# Designing a minibinder for SUN domain-containing protein 3

The target is the SUN domain of SUN domain-containing protein 3 from Macaca fascicularis.

Target sequence: GASIIEAGTSESYKNNKAKLYWHGISFLNHEMPPDIILQPDVYPGNCWAFPGSQGHTLIKLATKIIPTAVTMEHISEKVSPSGNISSAPKEFSVYGITKKCEGEEIFLGQFIYNKTGTTVQTFELQHAVSEYLLCVKLNIFSNWGHPKYTCLYRFRVHGTPG

Starting binder: DELLADEDSPVRVEGPNGRSYWARLTLRIYRDSSDGEPYAHLEDTSDRDPEDDQAVLAAALRVHEPAFRRFFGDDFYDRLQ

The two are predicted to dock like this:
Amino acid sequence: GASIIEAGTSESYKNNKAKLYWHGISFLNHEMPPDIILQPDVYPGNCWAFPGSQGHTLIKLATKIIPTAVTMEHISEKVSPSGNISSAPKEFSVYGITKKCEGEEIFLGQFIYNKTGTTVQTFELQHAVSEYLLCVKLNIFSNWGHPKYTCLYRFRVHGTPG
Amino acid sequence: DELLADEDSPVRVEGPNGRSYWARLTLRIYRDSSDGEPYAHLEDTSDRDPEDDQAVLAAALRVHEPAFRRFFGDDFYDRLQ
Repeated sequence: GASIIEAGTSESYKNNKAKLYWHGISFLNHEMPPDIILQPDVYPGNCWAFPGSQGHTLIKLATKIIPTAVTMEHISEKVSPSGNISSAPKEFSVYGITKKCEGEEIFLGQFIYNKTGTTVQTFELQHAVSEYLLCVKLNIFSNWGHPKYTCLYRFRVHGTPG
Repeated sequence: DELLADEDSPVRVEGPNGRSYWARLTLRIYRDSSDGEPYAHLEDTSDRDPEDDQAVLAAALRVHEPAFRRFFGDDFYDRLQ
């Protein structure tokens, strides 16, 4: 499947070392790597956090695609233990990377995850690309007010495989 | 490992589809004998639709908030955002 390229990815926010299990399955893992945003599991607290309101990650897709849309997913305020989602991303942009993730960056779009919208939000890319891409860079520029960190639950890239 | 806390809380839970039911939300906190650090198991005993899992987990975290703050600290609980 898809994977995270650590060299192009922000350092994680320092986590609590306590262990927590839901029905015997560990969550709030001390080792919540950015890879978690590529997995289908969306549980409160099971998100990749980076410090502050700005961060980025470089994603290697499972196969080359011509990207057409992205999906950003967060938890709802109803299931948030604090009753808010201030750590949710707000403004973000997406770039494609050419030449096997070593080439030029191609701007694909800039979007806002709306905290009052649905938990799963899909954004059509603003620029059409005519070549197959293996890597996508996600840049986060702001969050919904959390002073210490921003937390990403799931991010998906959609497109036409080659 | 040493049991530090064992709490049961019956709670009315509303699922994402609007259905509501009683859940028994249990929390057990243990001390890991190898490093002395606490760890916790959350479960419910209700027979529920898997679609409700997020709502039930969130309810469990909220109903047991005092225990989480007591044994793991405020920073731990606040990170559950």

Every structure and effect described here comes from computer prediction rather than measurement.

1. Is predicted binding stronger or weaker with D44Y + R48D + A58Y? Neither; it is about equal, so the starting design remains the incumbent. In the binder's first helix, Y58 adds contact with target P44 and a hydrogen bond to the target's V42 backbone. Binder D53, however, lets go of target W22, so gains and losses may cancel.

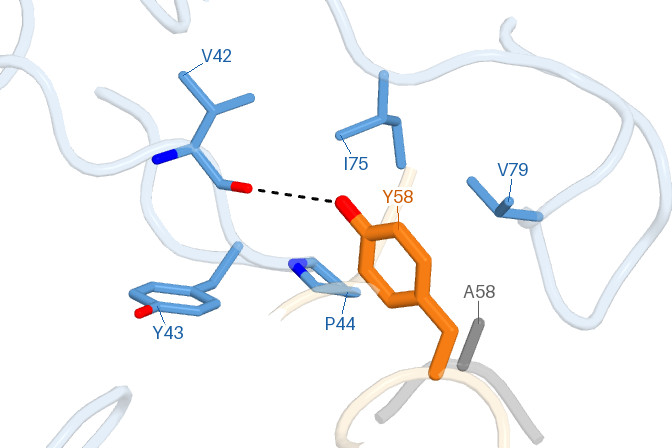
A58Y beside target V42, P44 and V79, with the old side chain gray, the new one orange and target residues blue. In every panel, a dashed line is a polar contact in that particular model; the text goes by what most predictions agree on, which may be fewer bonds.

2. Should A40H + L57Y + A58V be considered a predicted downgrade from the incumbent? Yes, a downgrade. In the incumbent, A40 in the third strand pairs with the backbone of target K19 and Y21, while L57 nestles among target W22, F27, Y43 and P44. Larger side chains may crowd these sites, but the variant's placement is too uncertain to tell.

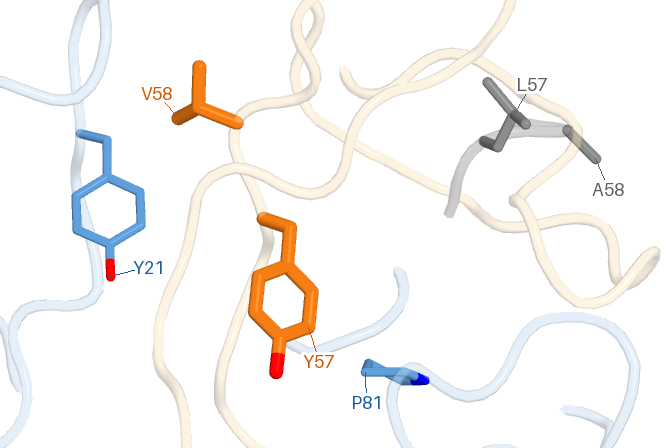
L57Y + A58V near target Y21 and P81, with the old binder overlaid on the new pose.

3. In the model, does F68T + Y77L + R79I tighten or loosen the complex? It loosens it, leaving no reliable arrangement to inspect. Binder F68 originally rests against target L20, and binder R79 hydrogen-bonds to the target's N16 backbone. Losing either the greasy ring or the polar arginine tip could contribute.

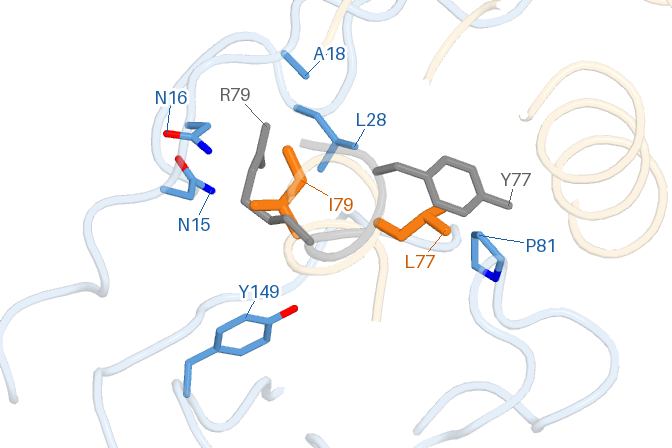
R79I + Y77L with target N15, N16, L28 and P81.

4. Is L42Y + D53R + R62Q a favorable change for predicted binding? No, unfavorable. The incumbent's L42 and D53 both touch target W22, and its R62 donates hydrogen bonds to the backbone of target K78 and S80. Crowding the tryptophan or shortening that donor might hurt, though the new contacts cannot be assigned with confidence.

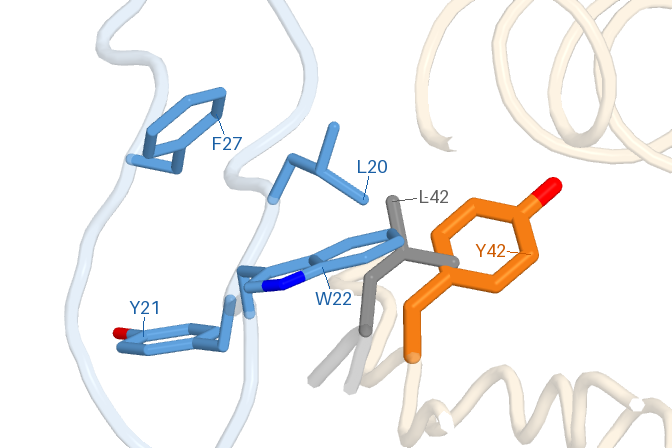
L42Y beside target L20, Y21, W22 and F27.

5. True or false: R48N + D53L + A58F changes predicted binding very little? True, and the incumbent stays. Binder L53 still touches target W22 but cannot hydrogen-bond to it through its side chain, while position 58 trades target V79 for F27 and P81. The binder shifts, apparently accommodating the ring without net benefit.

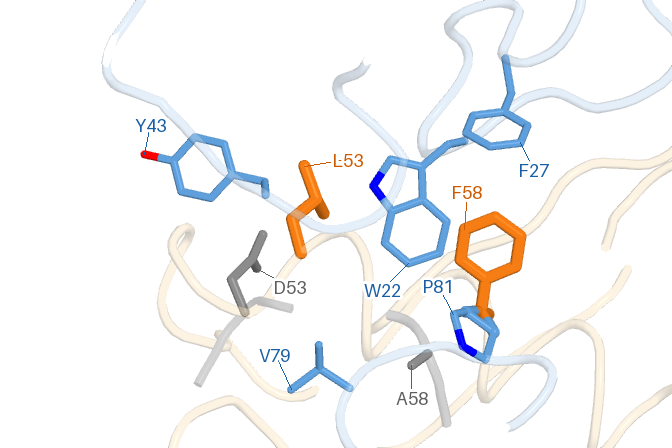
A58F + D53L with target W22, F27, V79 and P81.

6. Which word fits the predicted binding of L61W + F72I + F76Y, stronger or weaker? Weaker. In the incumbent, L61 meets target P81, F72 meets target A18, and F76 covers target N16, A18, L20 and L28. This mostly nonpolar surface may fit the new shapes poorly, but the model offers no dependable structure to check.

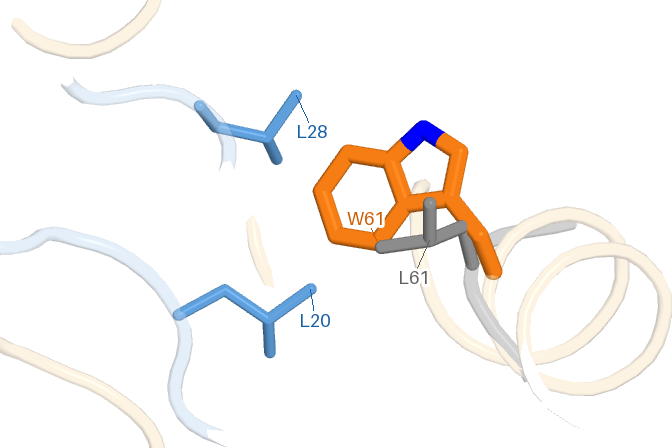
L61W near target L20 and L28, with the old binder overlaid on the new pose.

7. Does the model count D53Y + A60I + R79I as a downgrade? Yes, and the binder's placement becomes uncertain. The incumbent's D53 hydrogen-bonds to target W22 and its A60 grazes that ring, so added bulk may crowd it. R79I has now appeared in two losing variants, though never alone.

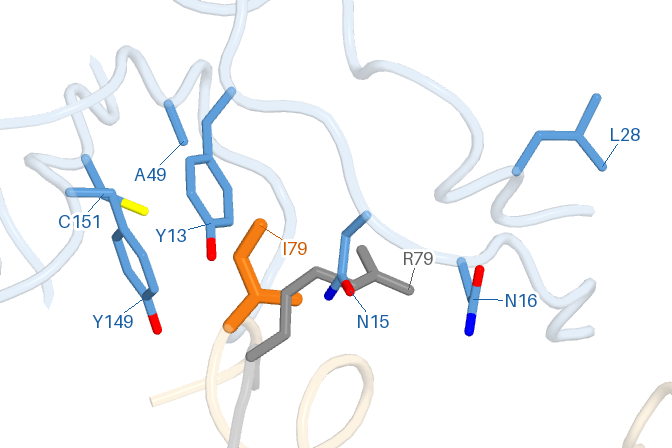
R79I among target N15, N16, L28 and Y149.

8. Does R48D + L57F + R79L tighten or loosen the modelled complex? Neither, so the starting design holds. Binder F57 keeps target W22, F27 and P44 and exchanges Y43 for L20, suggesting that this hydrophobic patch accepts a plain aromatic ring. Binder L79 loses the bond to target N16 but gains contact with target Y149.

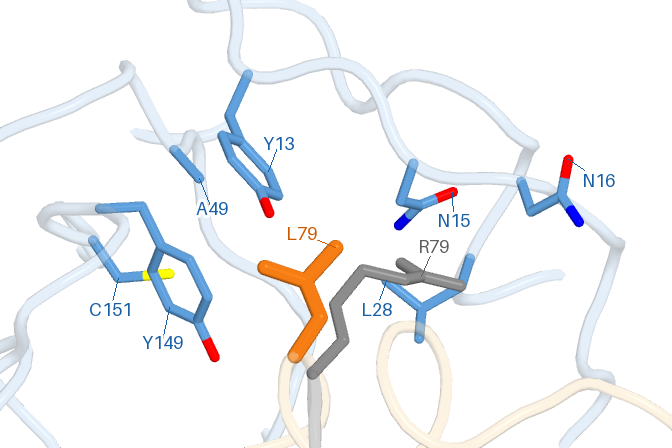
R79L among target N15, N16, L28 and Y149.

9. Is F72L expected to favor binding? Yes, by a large margin, and this variant becomes the incumbent. In the binder's first helix, leucine touches target A18 just as phenylalanine does. The smaller side chain may settle more easily, but the contacts do not explain the gain.

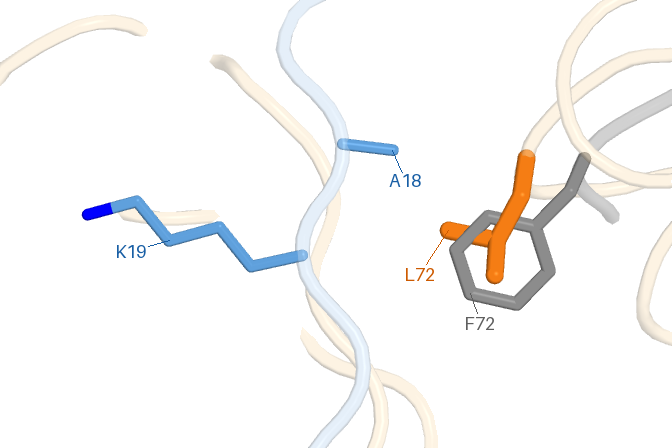
F72L beside target A18 and K19.

10. True or false: Q54A + A55Y + L80F makes little difference to predicted binding? False; it improves, and all three replacements are carried forward. In the binder's second helix, F80 spreads from target L28 onto P44, G45 and P81, a surface suited to a flat nonpolar ring. Binder Y55 lies against target K78 and V79, while binder A54 gives up a hydrogen bond to target V42. Broader packing may help, but no single replacement can claim the credit.

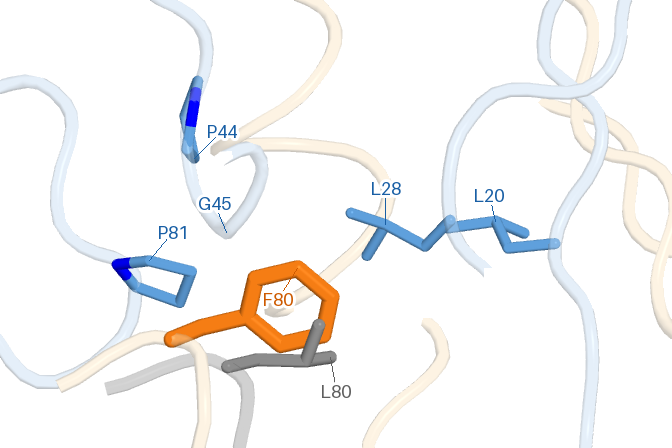
L80F among target L28, P44, G45 and P81.

11. Is modelled binding stronger or weaker with Y55H + F68Y + F80L? Neither; it is about equal, and the incumbent stays. Binder H55 loses target K78, binder Y68 only brushes target L20, and binder L80 loses target P44 and P81. These losses do not explain the tie, which cautions against crediting F80 alone for the previous gain.

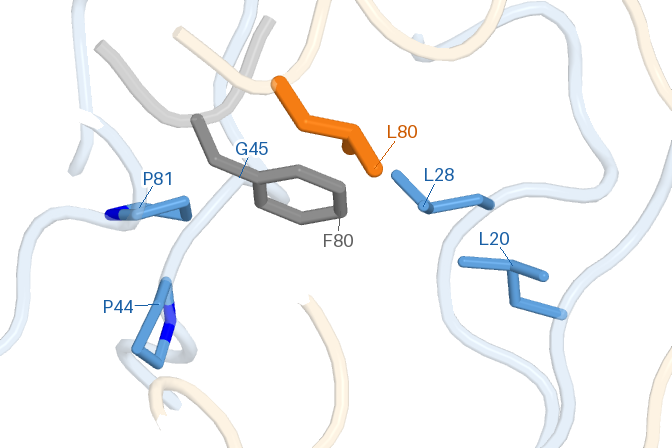
F80L among target L28, P44, G45 and P81.

12. Is E37D a predicted downgrade? No, essentially a lateral move, and it is not kept. Either acidic side chain in the binder's third strand lies against the target's positively charged K17, so length seems to matter little here.

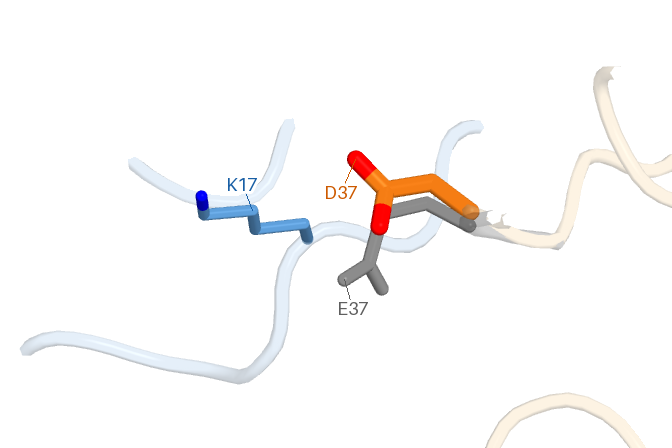
E37D beside target K17.

13. In the model, does Y55A tighten or loosen the complex? Neither, and Y55 stays. Alanine gives up the contacts with target K78 and V79 at no clear cost, suggesting that the tyrosine contributes little despite touching the target.

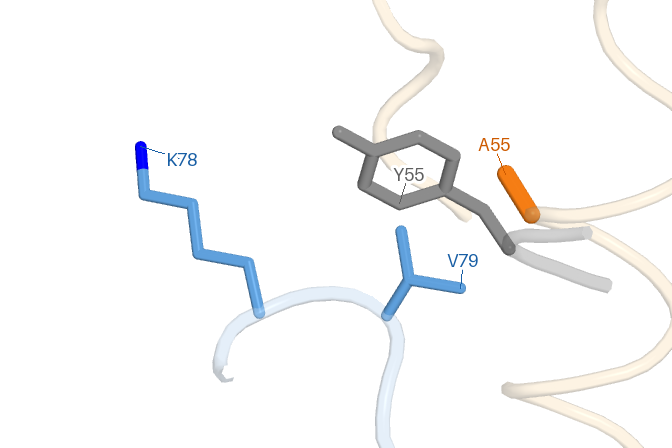
Y55A beside target K78 and V79.

14. Is E37F + E43L + R62I favorable for computed binding? No, unfavorable. Binder positions 37 and 43 still touch target K17 and H23, respectively, but I62 loses arginine's hydrogen bonds to the backbone of target K78, S80 and P81. That loss is a plausible cause, although removing two acidic side chains could also matter.

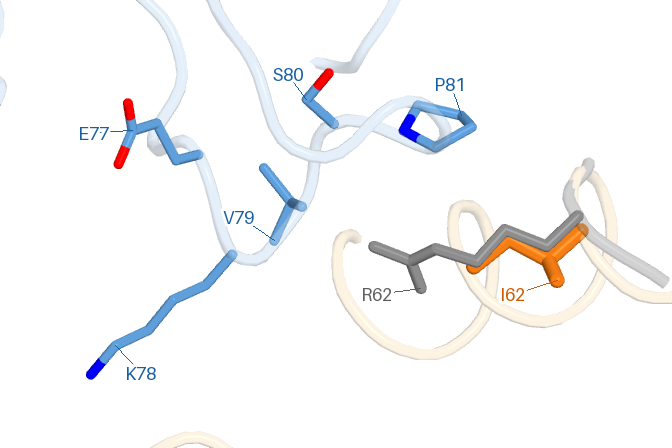
R62I beside target K78, V79, S80 and P81.

15. True or false: V11A + E43T + D44A leaves predicted binding nearly unchanged? False; it improves, making this variant the incumbent. Binder T43 still touches target H23, binder A44 rests on target W22 and bonds to H23 through its backbone, and binder A11 makes no consistent contact. Shedding negative charge or adding strand-friendly threonine may help, but the largely unchanged contacts leave the reason open.

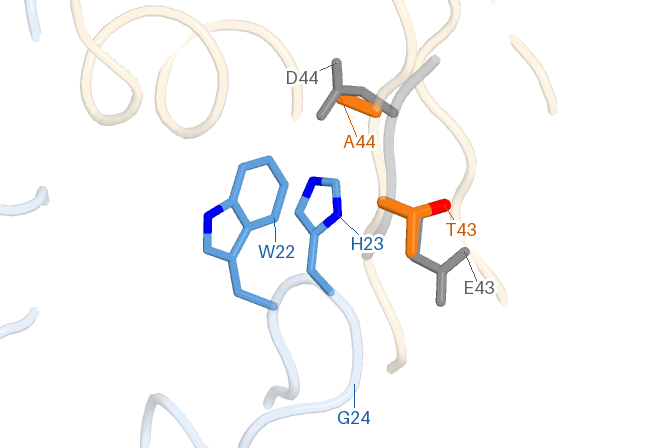
D44A + E43T beside target W22, H23 and G24.

16. Should D49S + D53E + P66R count as a predicted downgrade? No, it is a sideways step and is not adopted. Binder E53 touches target Y43 as D53 does, and binder positions 49 and 66 have no lasting target contact before or after.

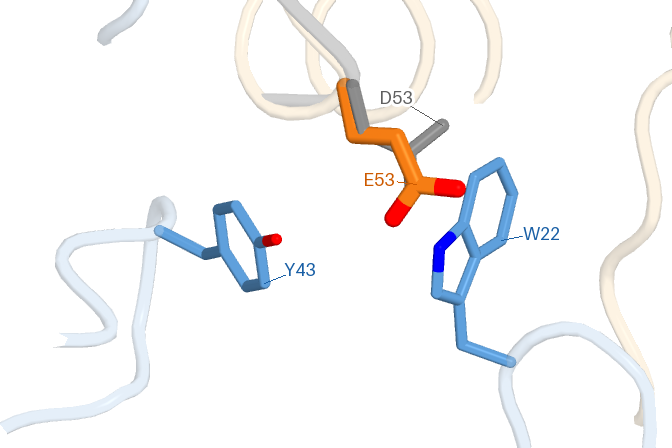
D53E beside target W22 and Y43.

17. Does L42M + D53V + R79M tighten or loosen the modelled complex? Neither, so the incumbent stands. Binder M42 preserves leucine's packing and backbone pairing, while binder V53 adds contact with target W22. Binder M79 loses a hydrogen bond to target N29 but keeps its backbone bond to target Y149, which needs no arginine.

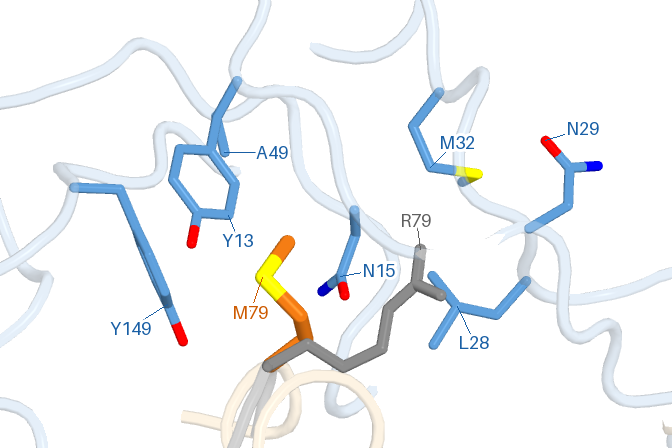
R79M among target Y13, N15, N29 and Y149.

The best design overall is variant 15, which carries V11A + E43T + D44A + Q54A + A55Y + F72L + L80F and is predicted to bind far better than the start, with a confidently modelled interface.

Final binder: DELLADEDSPARVEGPNGRSYWARLTLRIYRDSSDGEPYAHLTATSDRDPEDDAYVLAAALRVHEPAFRRFLGDDFYDRFQ

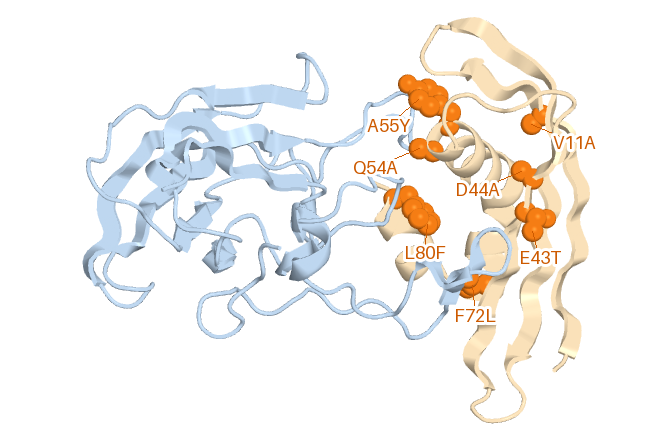
The final complex, with the target pale blue, the binder pale orange and side chains that differ from the start as orange spheres.

The predictions favor a binder strand that pairs with the backbone of target K19, Y21 and H23, here through binder P38, A40 and L42. Leucine or methionine suits position 42, against target L20 and W22, and small, uncharged residues at 43 and 44 accompany a gain.

In the binder's helices, they favor nonpolar packing: leucine or phenylalanine at 57 against target W22, F27 and P44, and either residue at 80 against target L28. The best design also keeps L61 against target P81. Leucine at binder position 72, beside target A18, is the only replacement shown to help on its own. Arginine at 62 appears worth keeping as a long hydrogen-bond donor to the target's K78 to P81 loop.

Binder position 55 can lose its ring, and positions 53 and 79 accept several side chains. The predictions argue for caution with tyrosine at 42 or 57, histidine at 40, tryptophan at 61, arginine or tyrosine at 53, isoleucine at 79, and replacing R62, although each of these loses only in combination with other replacements.